# Side-chain replacements in an antibody Fv against a bacterial VOC domain-containing protein

The target is a bacterial VOC domain-containing protein.

Target sequence: MFEERVKNLAGIDVPDLPPICQIGMVVPDLKEGARFYRMLLGISKWYCPVIKEFSCRFRGRPIDISVDIAVGYSGKTQVELIQYHGSDDNIYRAHPGEAGFGFHHFGVVVGNLEKSLETMSSLGIAPLQEGTLTYAGGGTTRFAYLDTMAKAGMILELIETKAFGFNLGMPRWLVSLGRITGDTVSVEAFKGGRS

Starting Fv, with heavy (H:) and light (L:) chains each numbered sequentially and target residues left unprefixed: VH: QVQLQHSGGGLEQPGGSLRISCAASGFSVSDSEMSWVRQAPGKGLQWVSTISGKGGSTHYADSVRGRFTVSRDTSKNMVYLQMNSLRVEDTALYYCVKYDDYGEFWGQGTLVTVSS VL: DIQMTQSPATLSVSPGETVTLSCRASQSISHYLAWYRHKAGQAPMILVSGALSRASGAPARFSGSGYGTEFTLTITSLQSEDFAVYYCLQYDSNPYTFGQGTKVEVK

Predicted structure:
Amino acid sequence: MFEERVKNLAGIDVPDLPPICQIGMVVPDLKEGARFYRMLLGISKWYCPVIKEFSCRFRGRPIDISVDIAVGYSGKTQVELIQYHGSDDNIYRAHPGEAGFGFHHFGVVVGNLEKSLETMSSLGIAPLQEGTLTYAGGGTTRFAYLDTMAKAGMILELIETKAFGFNLGMPRWLVSLGRITGDTVSVEAFKGGRS
Amino acid sequence: QVQLQHSGGGLEQPGGSLRISCAASGFSVSDSEMSWVRQAPGKGLQWVSTISGKGGSTHYADSVRGRFTVSRDTSKNMVYLQMNSLRVEDTALYYCVKYDDYGEFWGQGTLVTVSS
Amino acid sequence: DIQMTQSPATLSVSPGETVTLSCRASQSISHYLAWYRHKAGQAPMILVSGALSRASGAPARFSGSGYGTEFTLTITSLQSEDFAVYYCLQYDSNPYTFGQGTKVEVK
């Protein structure tokens, strides 16, 4: 019951999370997704990170999947399109509706993922899927999708992105710079995780 | 509906070899992380080895590394533990364990006795 | 290797009591901690995974907590089947390691 959810939060220190900055979508194909959300949201520039390594755990155990990602921006809000590959169970199968794609999660960029996870643990909230992406230029993203669908009706993702050992987040200027450094490519040039 | 059936236990001498087996049903061994866990008489649980799902990566406790080999046969849906250079301290009840999203499944165990 | 230390070694209690078992890791294992109940003559039964998540089929009276190096298992209203040995397991890094166990016995 909703009243029980409110009572369960009473007397607990509320986490001081940064603002929601990302809306994540699961799509069956990145290029089709980019075209669709260009028409719906007006987002015409899409950046695909060049992923060198992807590792993740689902329910605490390693799984064998891969992801192709495209990001675009609506103002300061990042819209992330995810096309996953592989047959192992994973978080990207969990979304509203029956179509097999669509809205998936809200994301926040945190300063210290370990501290944020410890705080969420004190509230009884555990990650459901977590892992690391390593990009061609050596940047990394650590992520954790929290087990929040039943409790809150949504998936919340905590994200920690580092370049050169510093937490720089994922602002548009940094992502667009990746086109020059080779860390991102346009969605039109993207070839996917297949060799 | 998941079931794990053990076979291959028994008595061996120190320095000998033995292969124990776990027959799986209700899932494919190529899709799940599988482990061997043992309990020596009067002792606690000890993790022995793990074979990962699709990658087939293997890991071993220090006490068995170089002597034991975990493997699987996906056509027969079997997981094996080949135990070489057996020692008296390898005497234990050996369990085969399957992990998945919804919990764990344990076999009944098979006894391995190493004595001269 | 990560050492897992359980306390107390033995706990003598009556049916219906609430008890708390402790498990300490020699280094941070984040939330990668599982709890097991092991009754003589049976295979071990997982109770909690991910430090917090009650396993499918585990009775509602079991709950876990902790993060990093300190973890607890709470059993409310002990039942007759709960007089057993309890183990924690870290699965953050290989080799995975069990604690030495806590025996819960009838007072």
């Amino acid at each position: 019951m909703f009243e029980e959810r409110v009572k369960n939060l009473a007397g607990i220190d509320v986490p001081d999370l940064p603002p929601i900055c990302q809306i994540g979508m699961v799509v069956p194909d990145l290029k089709e997704g980019a075209r669709f959300y260009r028409m719906l949201l007006g987002i015409s520039k899409w950046y695909c990170p060049v992923i060198k390594e992807f590792s993740c755990r689902f329910r605490g155990r390693p799984i064998d999947i891969s992801v192709d990602i495209a990001v675009g921006y609506s103002g300061k809000t990042q819209v992330e399109l995810i096309q996953y590959h592989g047959s192992d169970d994973n978080i990207y199968r969990a979304h509203p509706g029956e179509a097999g794609f669509g809205f998936h999660h809200f994301g926040v960029v945190v300063g210290n993922l370990e501290k944020s996870l410890e705080t969420m643990s004190s509230l009884g909230i555990a990650p459901l899927q977590e892992g690391t992406l390593t990009y061609a230029g050596g940047g990394t993203t650590r992520f954790a999708y929290l087990d929040t669908m039943a409790k809150a009706g949504m998936i919340l993702e905590l994200i920690e992105t580092k370049a050169f050992g510093f937490n720089l987040g994922m602002p548009r200027w940094l992502v667009s710079l990746g086109r020059i450094t080779g860390d991102t490519v346009s969605v039109e040039a993207f070839k996917g995780g297949r060799s | 509906q998941v079931q794990l059936q053990h076979s291959g236990g028994g008595l061996e001498q120190p320095g000998g070899s033995l292969r124990i087996s776990c027959a799986a049903s209700g899932f494919s061994v190529s899709d799940s992380e599988m482990s061997w866990v043992r309990q020596a008489p009067g002792k606690g649980l000890q993790w022995v080895s793990t074979i990962s799902g699709k990658g087939g990566s293997t890991h071993y406790a220090d006490s068995v590394r170089g002597r034991f080999t975990v493997s699987r046969d996906t056509s027969k849906n079997m997981v094996y533990l080949q135990m070489n250079s057996l020692r008296v301290e390898d005497t234990a009840l050996y369990y085969c364990v399957k992990y998945d999203d919804y919990g764990e499944f344990w076999g009944q165990g098979t006894l391995v006795t190493v004595s001269s | 290797d990560i050492q897992m230390t359980q306390s107390p070694a033995t706990l003598s209690v009556s049916p219906g009591e609430t008890v708390t078992l402790s498990c300490r890791a020699s280094q941070s294992i984040s939330h990668y901690l599982a709890w097991y109940r092991h009754k003589a003559g049976q295979a071990p039964m997982i109770l909690v995974s991910g430090a917090l998540s009650r396993a499918s089929g585990a009775p509602a009276r079991f709950s876990g907590s902790g993060y990093g190096t300190e973890f607890t298992l709470t059993i409310t209203s002990l039942q007759s089947e709960d007089f057993a040995v309890y183990y924690c397991l870290q699965y953050d890094s290989n080799p995975y390691t069990f604690g030495q166990g806590t025996k819960v016995e009838v007072k």

All structures and outcomes described here are computed predictions, plausible but untested by experiment.

## 1. H:Y99D and L:Y91D

If the starting Fv receives H:Y99D and L:Y91D, it is predicted to bind the target far less strongly. Both tyrosines, in CDR-H3 and CDR-L3 respectively, lie against Arg61. L:Tyr91 also covers Gly60 and makes a backbone hydrogen bond to Arg57. Although aspartate complements arginine in charge, the mutant has no reliable bound arrangement, suggesting that short carboxylates cannot stand in for both broad rings. The starting design remains the parent sequence.

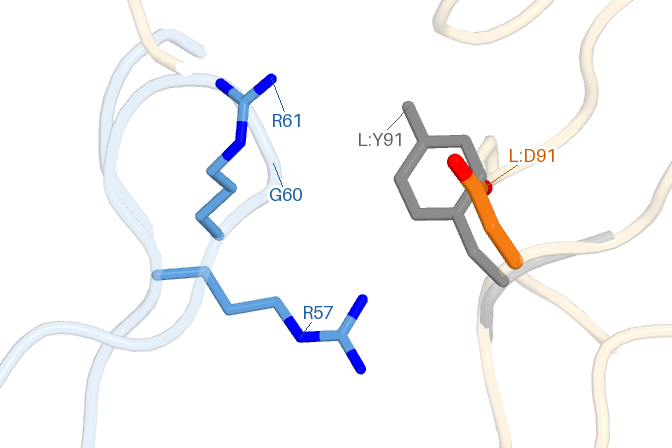
L:Y91D beside Arg57, Gly60 and Arg61, with the old side chain gray, the new one orange and target residues blue. These views use one predicted model apiece and draw its polar contacts as dashes; the description keeps to bonds found in a majority of the models.

## 2. L:H31N and L:L52V

What L:H31N and L:L52V produce is essentially unaltered predicted binding. In CDR-L1, L:Asn31 still rests on Pro127 but lacks the histidine's hydrogen bond to Glu130. In CDR-L2, L:Val52 keeps the leucine's contacts with Gly124 and Ala126 but falls short of Ser121. The two lost contacts appear dispensable, and the parent sequence is kept.

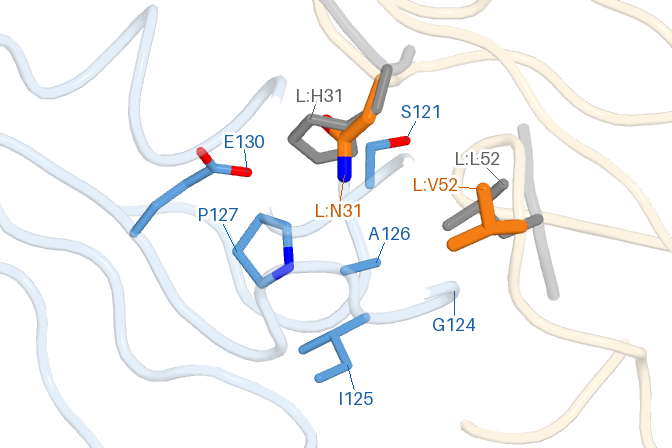
L:L52V and L:H31N with Ser121, Gly124, Ala126, Pro127 and Glu130.

## 3. L:D92N

With L:D92N, binding holds about steady, according to the model. This CDR-L3 residue hydrogen-bonds to Arg57 through its backbone, whether it is aspartate or asparagine. The negative charge therefore seems to add little here, and the parent sequence stands.

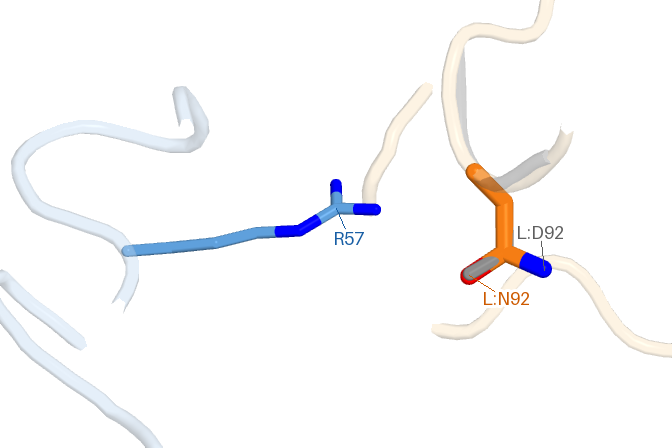
L:D92N next to Arg57.

## 4. H:E104A and L:Y91S

What happens to predicted binding with H:E104A and L:Y91S is that it goes down. H:Glu104, in CDR-H3, forms a salt bridge with Arg61, while L:Tyr91 packs against that arginine and Gly60. Alanine has no charge and serine no ring, and the model cannot place the mutant with confidence. Weaker support for Arg61 is a likely cause, though the two effects cannot be separated. Neither replacement is retained.

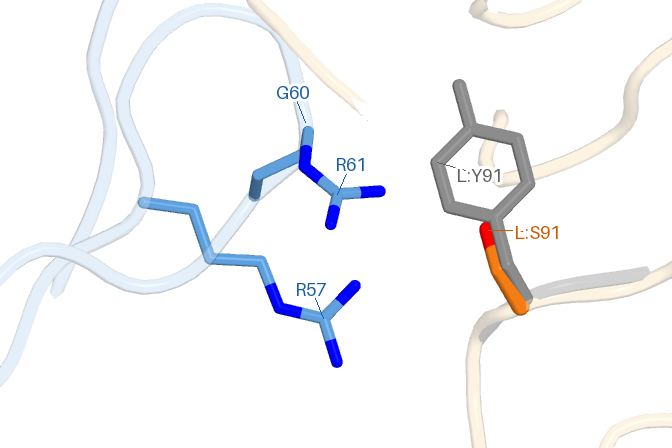
L:Y91S near Arg57, Gly60 and Arg61.

## 5. L:L52N

If the parent sequence is changed by L:L52N, it is expected to bind much more weakly. L:Leu52 sits against Ser121, Gly124 and Ala126, whereas the mutant finds no dependable position on the target. Asparagine is close to leucine in size, and the smaller valine is tolerated in mutant 2, so polarity is the probable problem: an amide sheds water at a cost that this patch may not repay. Leucine stays.

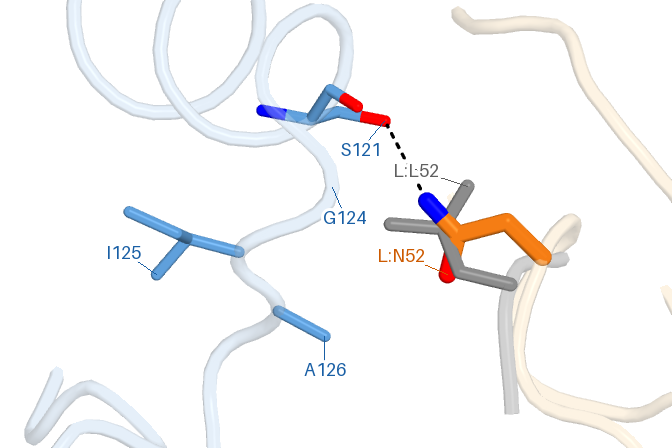
L:L52N facing Ser121, Gly124, Ile125 and Ala126.

## 6. L:Y32E and L:Y91I

L:Y32E and L:Y91I together produce far weaker modelled binding. L:Tyr32, in CDR-L1, packs against Arg57, Gly60 and Glu130 and hydrogen-bonds to the last of these. Glutamate would bring a like charge toward Glu130, and isoleucine lacks the flat face that L:Tyr91 offers Gly60 and Arg61. Either could explain why no convincing complex emerges. The parent sequence is unchanged.

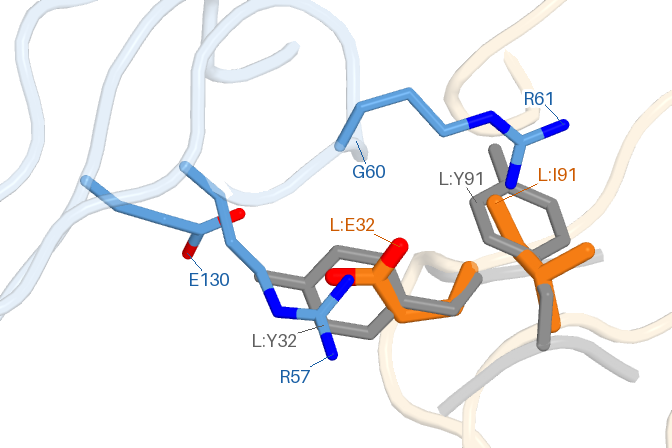
L:Y32E and L:Y91I with Arg57, Gly60, Arg61 and Glu130.

## 7. H:D101G and H:G103D

With H:D101G and H:G103D, predicted binding rises. H:Asp101 packs against Phe58 and Arg59 but holds its negative charge close to Asp89; the glycine replacing it only grazes Arg59. Position H:103 makes no persistent target contact in this comparison, before or after. Moving the carboxylate along CDR-H3 plausibly relieves repulsion, although the loop may also change shape, and neither replacement can be credited alone. This mutant becomes the parent sequence.

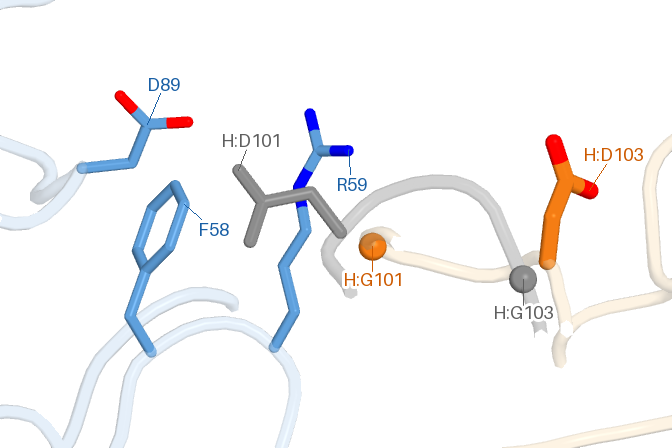
H:D101G and H:G103D near Phe58, Arg59 and Asp89.

## 8. L:D92Y

Under L:D92Y, computed binding goes down. In the current parent sequence, L:Asp92 makes a salt bridge with Arg57 as well as its backbone hydrogen bond. Tyrosine keeps only the latter, and neighboring L:Tyr91 loses its own backbone bond to Arg57. Since neutral asparagine is tolerated in mutant 3, albeit in an earlier parent sequence, a bulky ring disturbing the loop may matter more than the missing charge. Aspartate is kept.

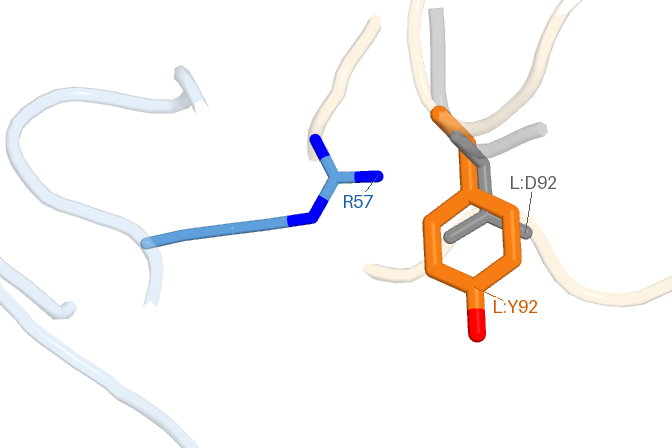
L:D92Y alongside Arg57.

## 9. L:H31W and L:Y96D

If the Fv carries L:H31W and L:Y96D, it is predicted to bind far less strongly. L:His31 lies on Pro127 and hydrogen-bonds to Glu130, while L:Tyr96, in CDR-L3, just brushes Arg61. The mutant's placement is too uncertain to assign contacts. Tryptophan may crowd the histidine's site, or aspartate may remove a ring that supports the binding loops. Both replacements are discarded.

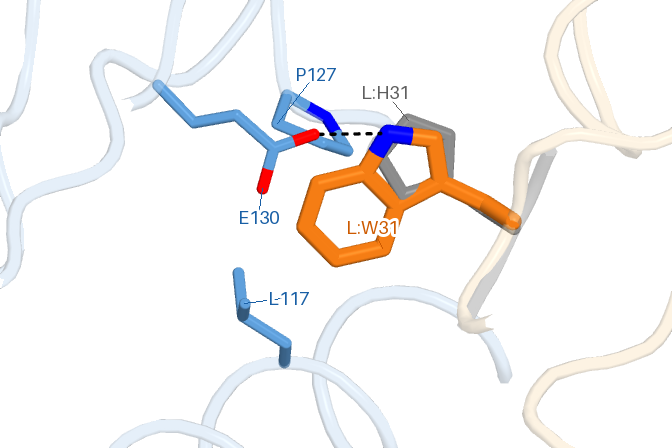
L:H31W with Leu117, Pro127 and Glu130.

## 10. L:Y91G

What L:Y91G produces is a large loss of predicted binding. No trustworthy complex is obtained, and this time the change at L:91 stands alone. Glycine could in principle keep the backbone hydrogen bond to Arg57, so the tyrosine side chain probably matters, both by covering Gly60 and Arg61 and by keeping CDR-L3 less flexible. The parent sequence retains it.

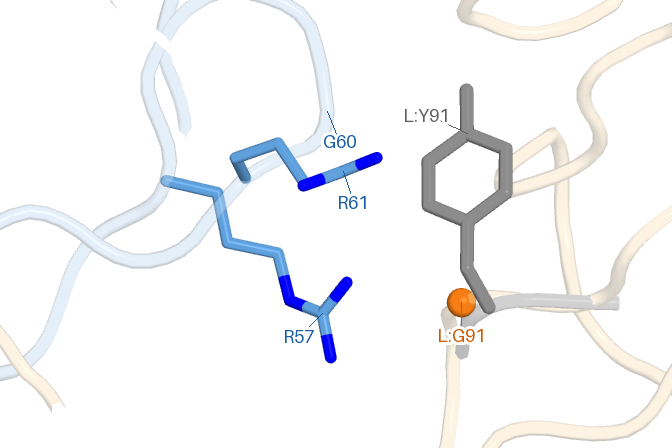
L:Y91G beside Arg57, Gly60 and Arg61.

## 11. L:L52I

With L:L52I, binding rises in the model. Isoleucine keeps the contacts with Gly124 and Ala126 and loses the one with Ser121, just as valine does, so the contacts alone do not explain the gain. Branching near the backbone, with one more carbon than valine, may give a closer nonpolar fit. L:Ile52 joins H:Gly101 and H:Asp103 in the parent sequence.

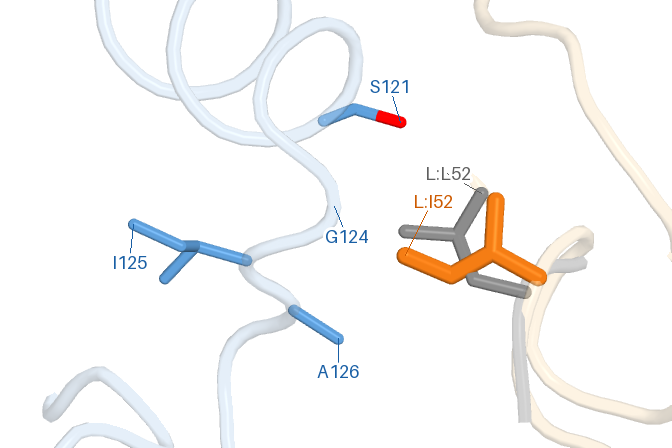
L:L52I against Ser121, Gly124, Ile125 and Ala126.

## 12. H:E104W

What happens with H:E104W is that predicted binding falls. The glutamate's salt bridge with Arg61 disappears, and tryptophan makes no lasting target contact. Arg61 also loses its salt bridge with H:Glu33 and its packing with L:Tyr91. Hydrogen bonds appear elsewhere, from H:Tyr99 to the Arg59 backbone, H:Tyr102 to Asp89 and the L:Gly66 backbone to Ser121, but apparently do not make up for the disruption around Arg61. The replacement is not adopted.

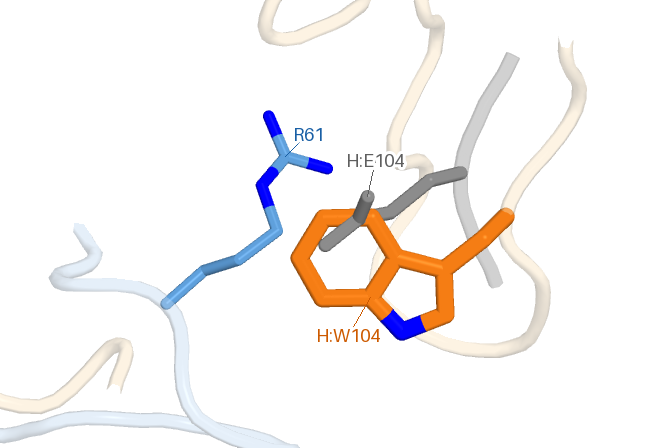
H:E104W near Arg61.

## 13. L:S53V

If L:S53V is introduced, the Fv is expected to bind more strongly. Serine and valine alike make only glancing contact with Ala126 from this CDR-L2 position. Elsewhere, L:Ile52 now reaches Ser121, and H:Tyr102 gains a backbone-to-backbone hydrogen bond with Arg59 and packs on Gly60, which L:Tyr32 no longer touches. The benefit therefore looks indirect, perhaps a small reseating of the loops. This mutant is the new parent sequence.

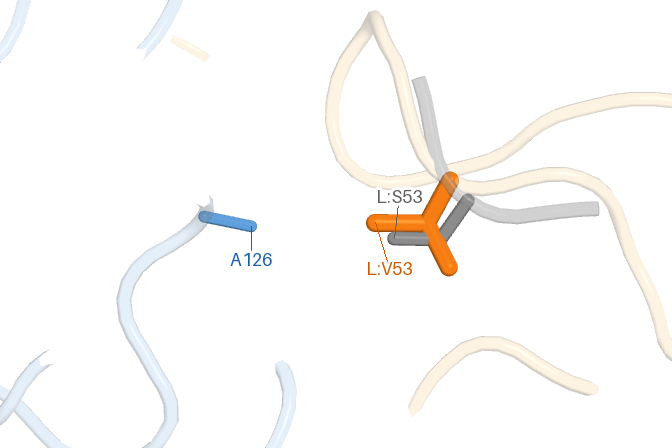
L:S53V next to Ala126.

## 14. H:E33R

H:E33R produces weaker predicted binding. H:Glu33, in CDR-H1, forms a salt bridge with Arg61; arginine reverses the charge and settles against Pro62 instead. The contacts gained in mutant 13 vanish, and L:Tyr32 returns to Gly60. Exchanging attraction to Arg61 for repulsion probably shifts the wider interface. The parent sequence keeps its glutamate.

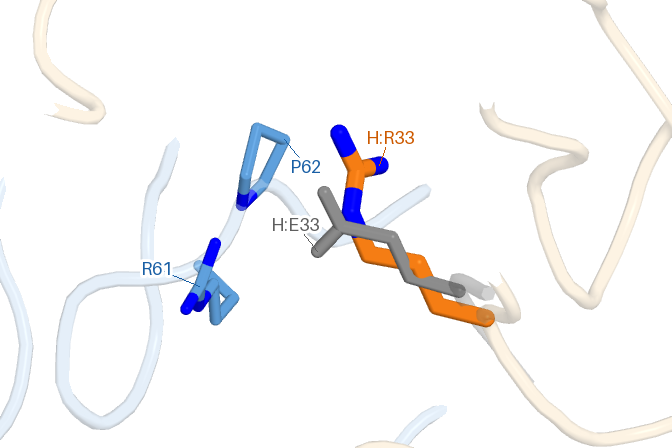
H:E33R with Arg61 and Pro62.

## 15. L:H31L and L:Y91E

With L:H31L and L:Y91E, modelled binding drops. L:Leu31 still packs on Pro127 but cannot hydrogen-bond to Glu130. L:Glu91 keeps the backbone bond to Arg57 and trades packing on Gly60 and Arg61 for a salt bridge with Arg61. In addition, H:Lys54 gains packing on Ser87 and H:Asp100 a salt bridge with Arg59. Mutant 2 tolerates losing the same Glu130 bond, so the missing ring is the likelier cause, though this pair cannot establish it. Neither replacement is carried forward.

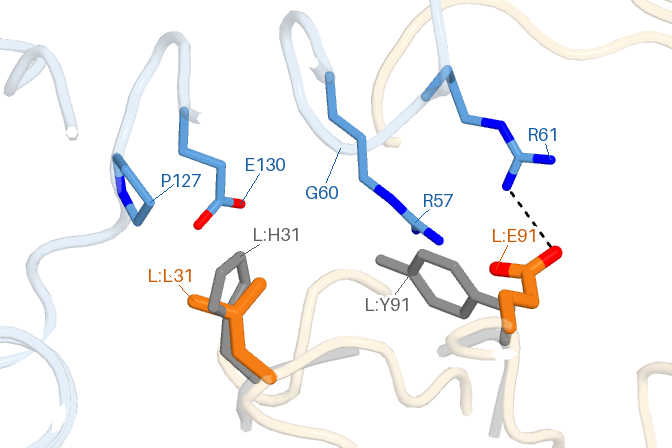
L:Y91E and L:H31L with Arg57, Gly60, Arg61, Pro127 and Glu130.

## The final design and what the target favors

The best design overall is mutant 13, which combines H:D101G, H:G103D, L:L52I and L:S53V. It is predicted to bind far more strongly than the starting Fv, with a confidently modelled interface.

Final sequence: VH: QVQLQHSGGGLEQPGGSLRISCAASGFSVSDSEMSWVRQAPGKGLQWVSTISGKGGSTHYADSVRGRFTVSRDTSKNMVYLQMNSLRVEDTALYYCVKYDGYDEFWGQGTLVTVSS VL: DIQMTQSPATLSVSPGETVTLSCRASQSISHYLAWYRHKAGQAPMILVSGAIVRASGAPARFSGSGYGTEFTLTITSLQSEDFAVYYCLQYDSNPYTFGQGTKVEVK

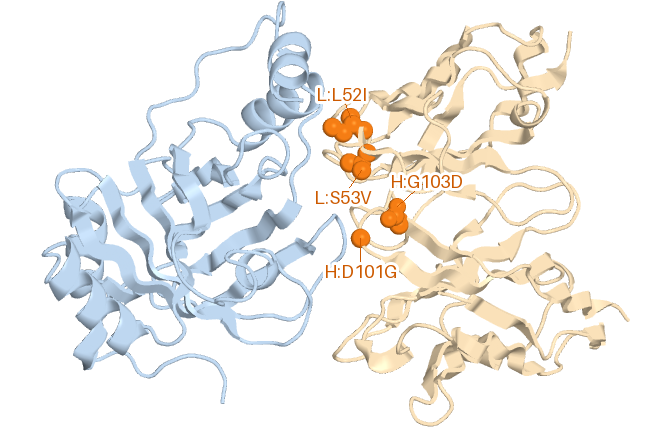
The whole final complex, with the target pale blue, the binder pale orange and side chains that differ from the start as orange spheres.

The predictions favor aromatic and acidic residues around the target's Arg57 to Arg61 stretch. L:Tyr91 and H:Tyr99 pack on Arg61, H:Glu33 pairs with its charge, and L:Tyr32 spans Arg57 and Glu130. Glutamate at H:104 is preferred to tryptophan, although its salt bridge is not among the final contacts. Glycine at H:101 is favored together with aspartate at H:103, which in the final model pairs with Arg59, beside backbone bonds from H:Asp100 and H:Tyr102. Position L:92 bonds to Arg57 through its backbone and accepts aspartate or asparagine.

The patch from Ser121 to Ala126 favors a branched nonpolar side chain at L:52, with isoleucine the best tested and valine beside it at L:53. L:His31 contacts Pro127 and Glu130, and asparagine appears tolerable there. Framework L:Tyr67, against Glu114, Leu117 and Glu118, and H:Lys54, against Ser87 and Asp88, complete the interface, but alternatives to them are untested.

The predictions argue against removing the ring at L:91, placing a polar amide at L:52, adding bulk at L:92 or H:104, and directing a positive charge at Arg61. More tentatively, they disfavor acidic side chains close to Asp89 or Glu130.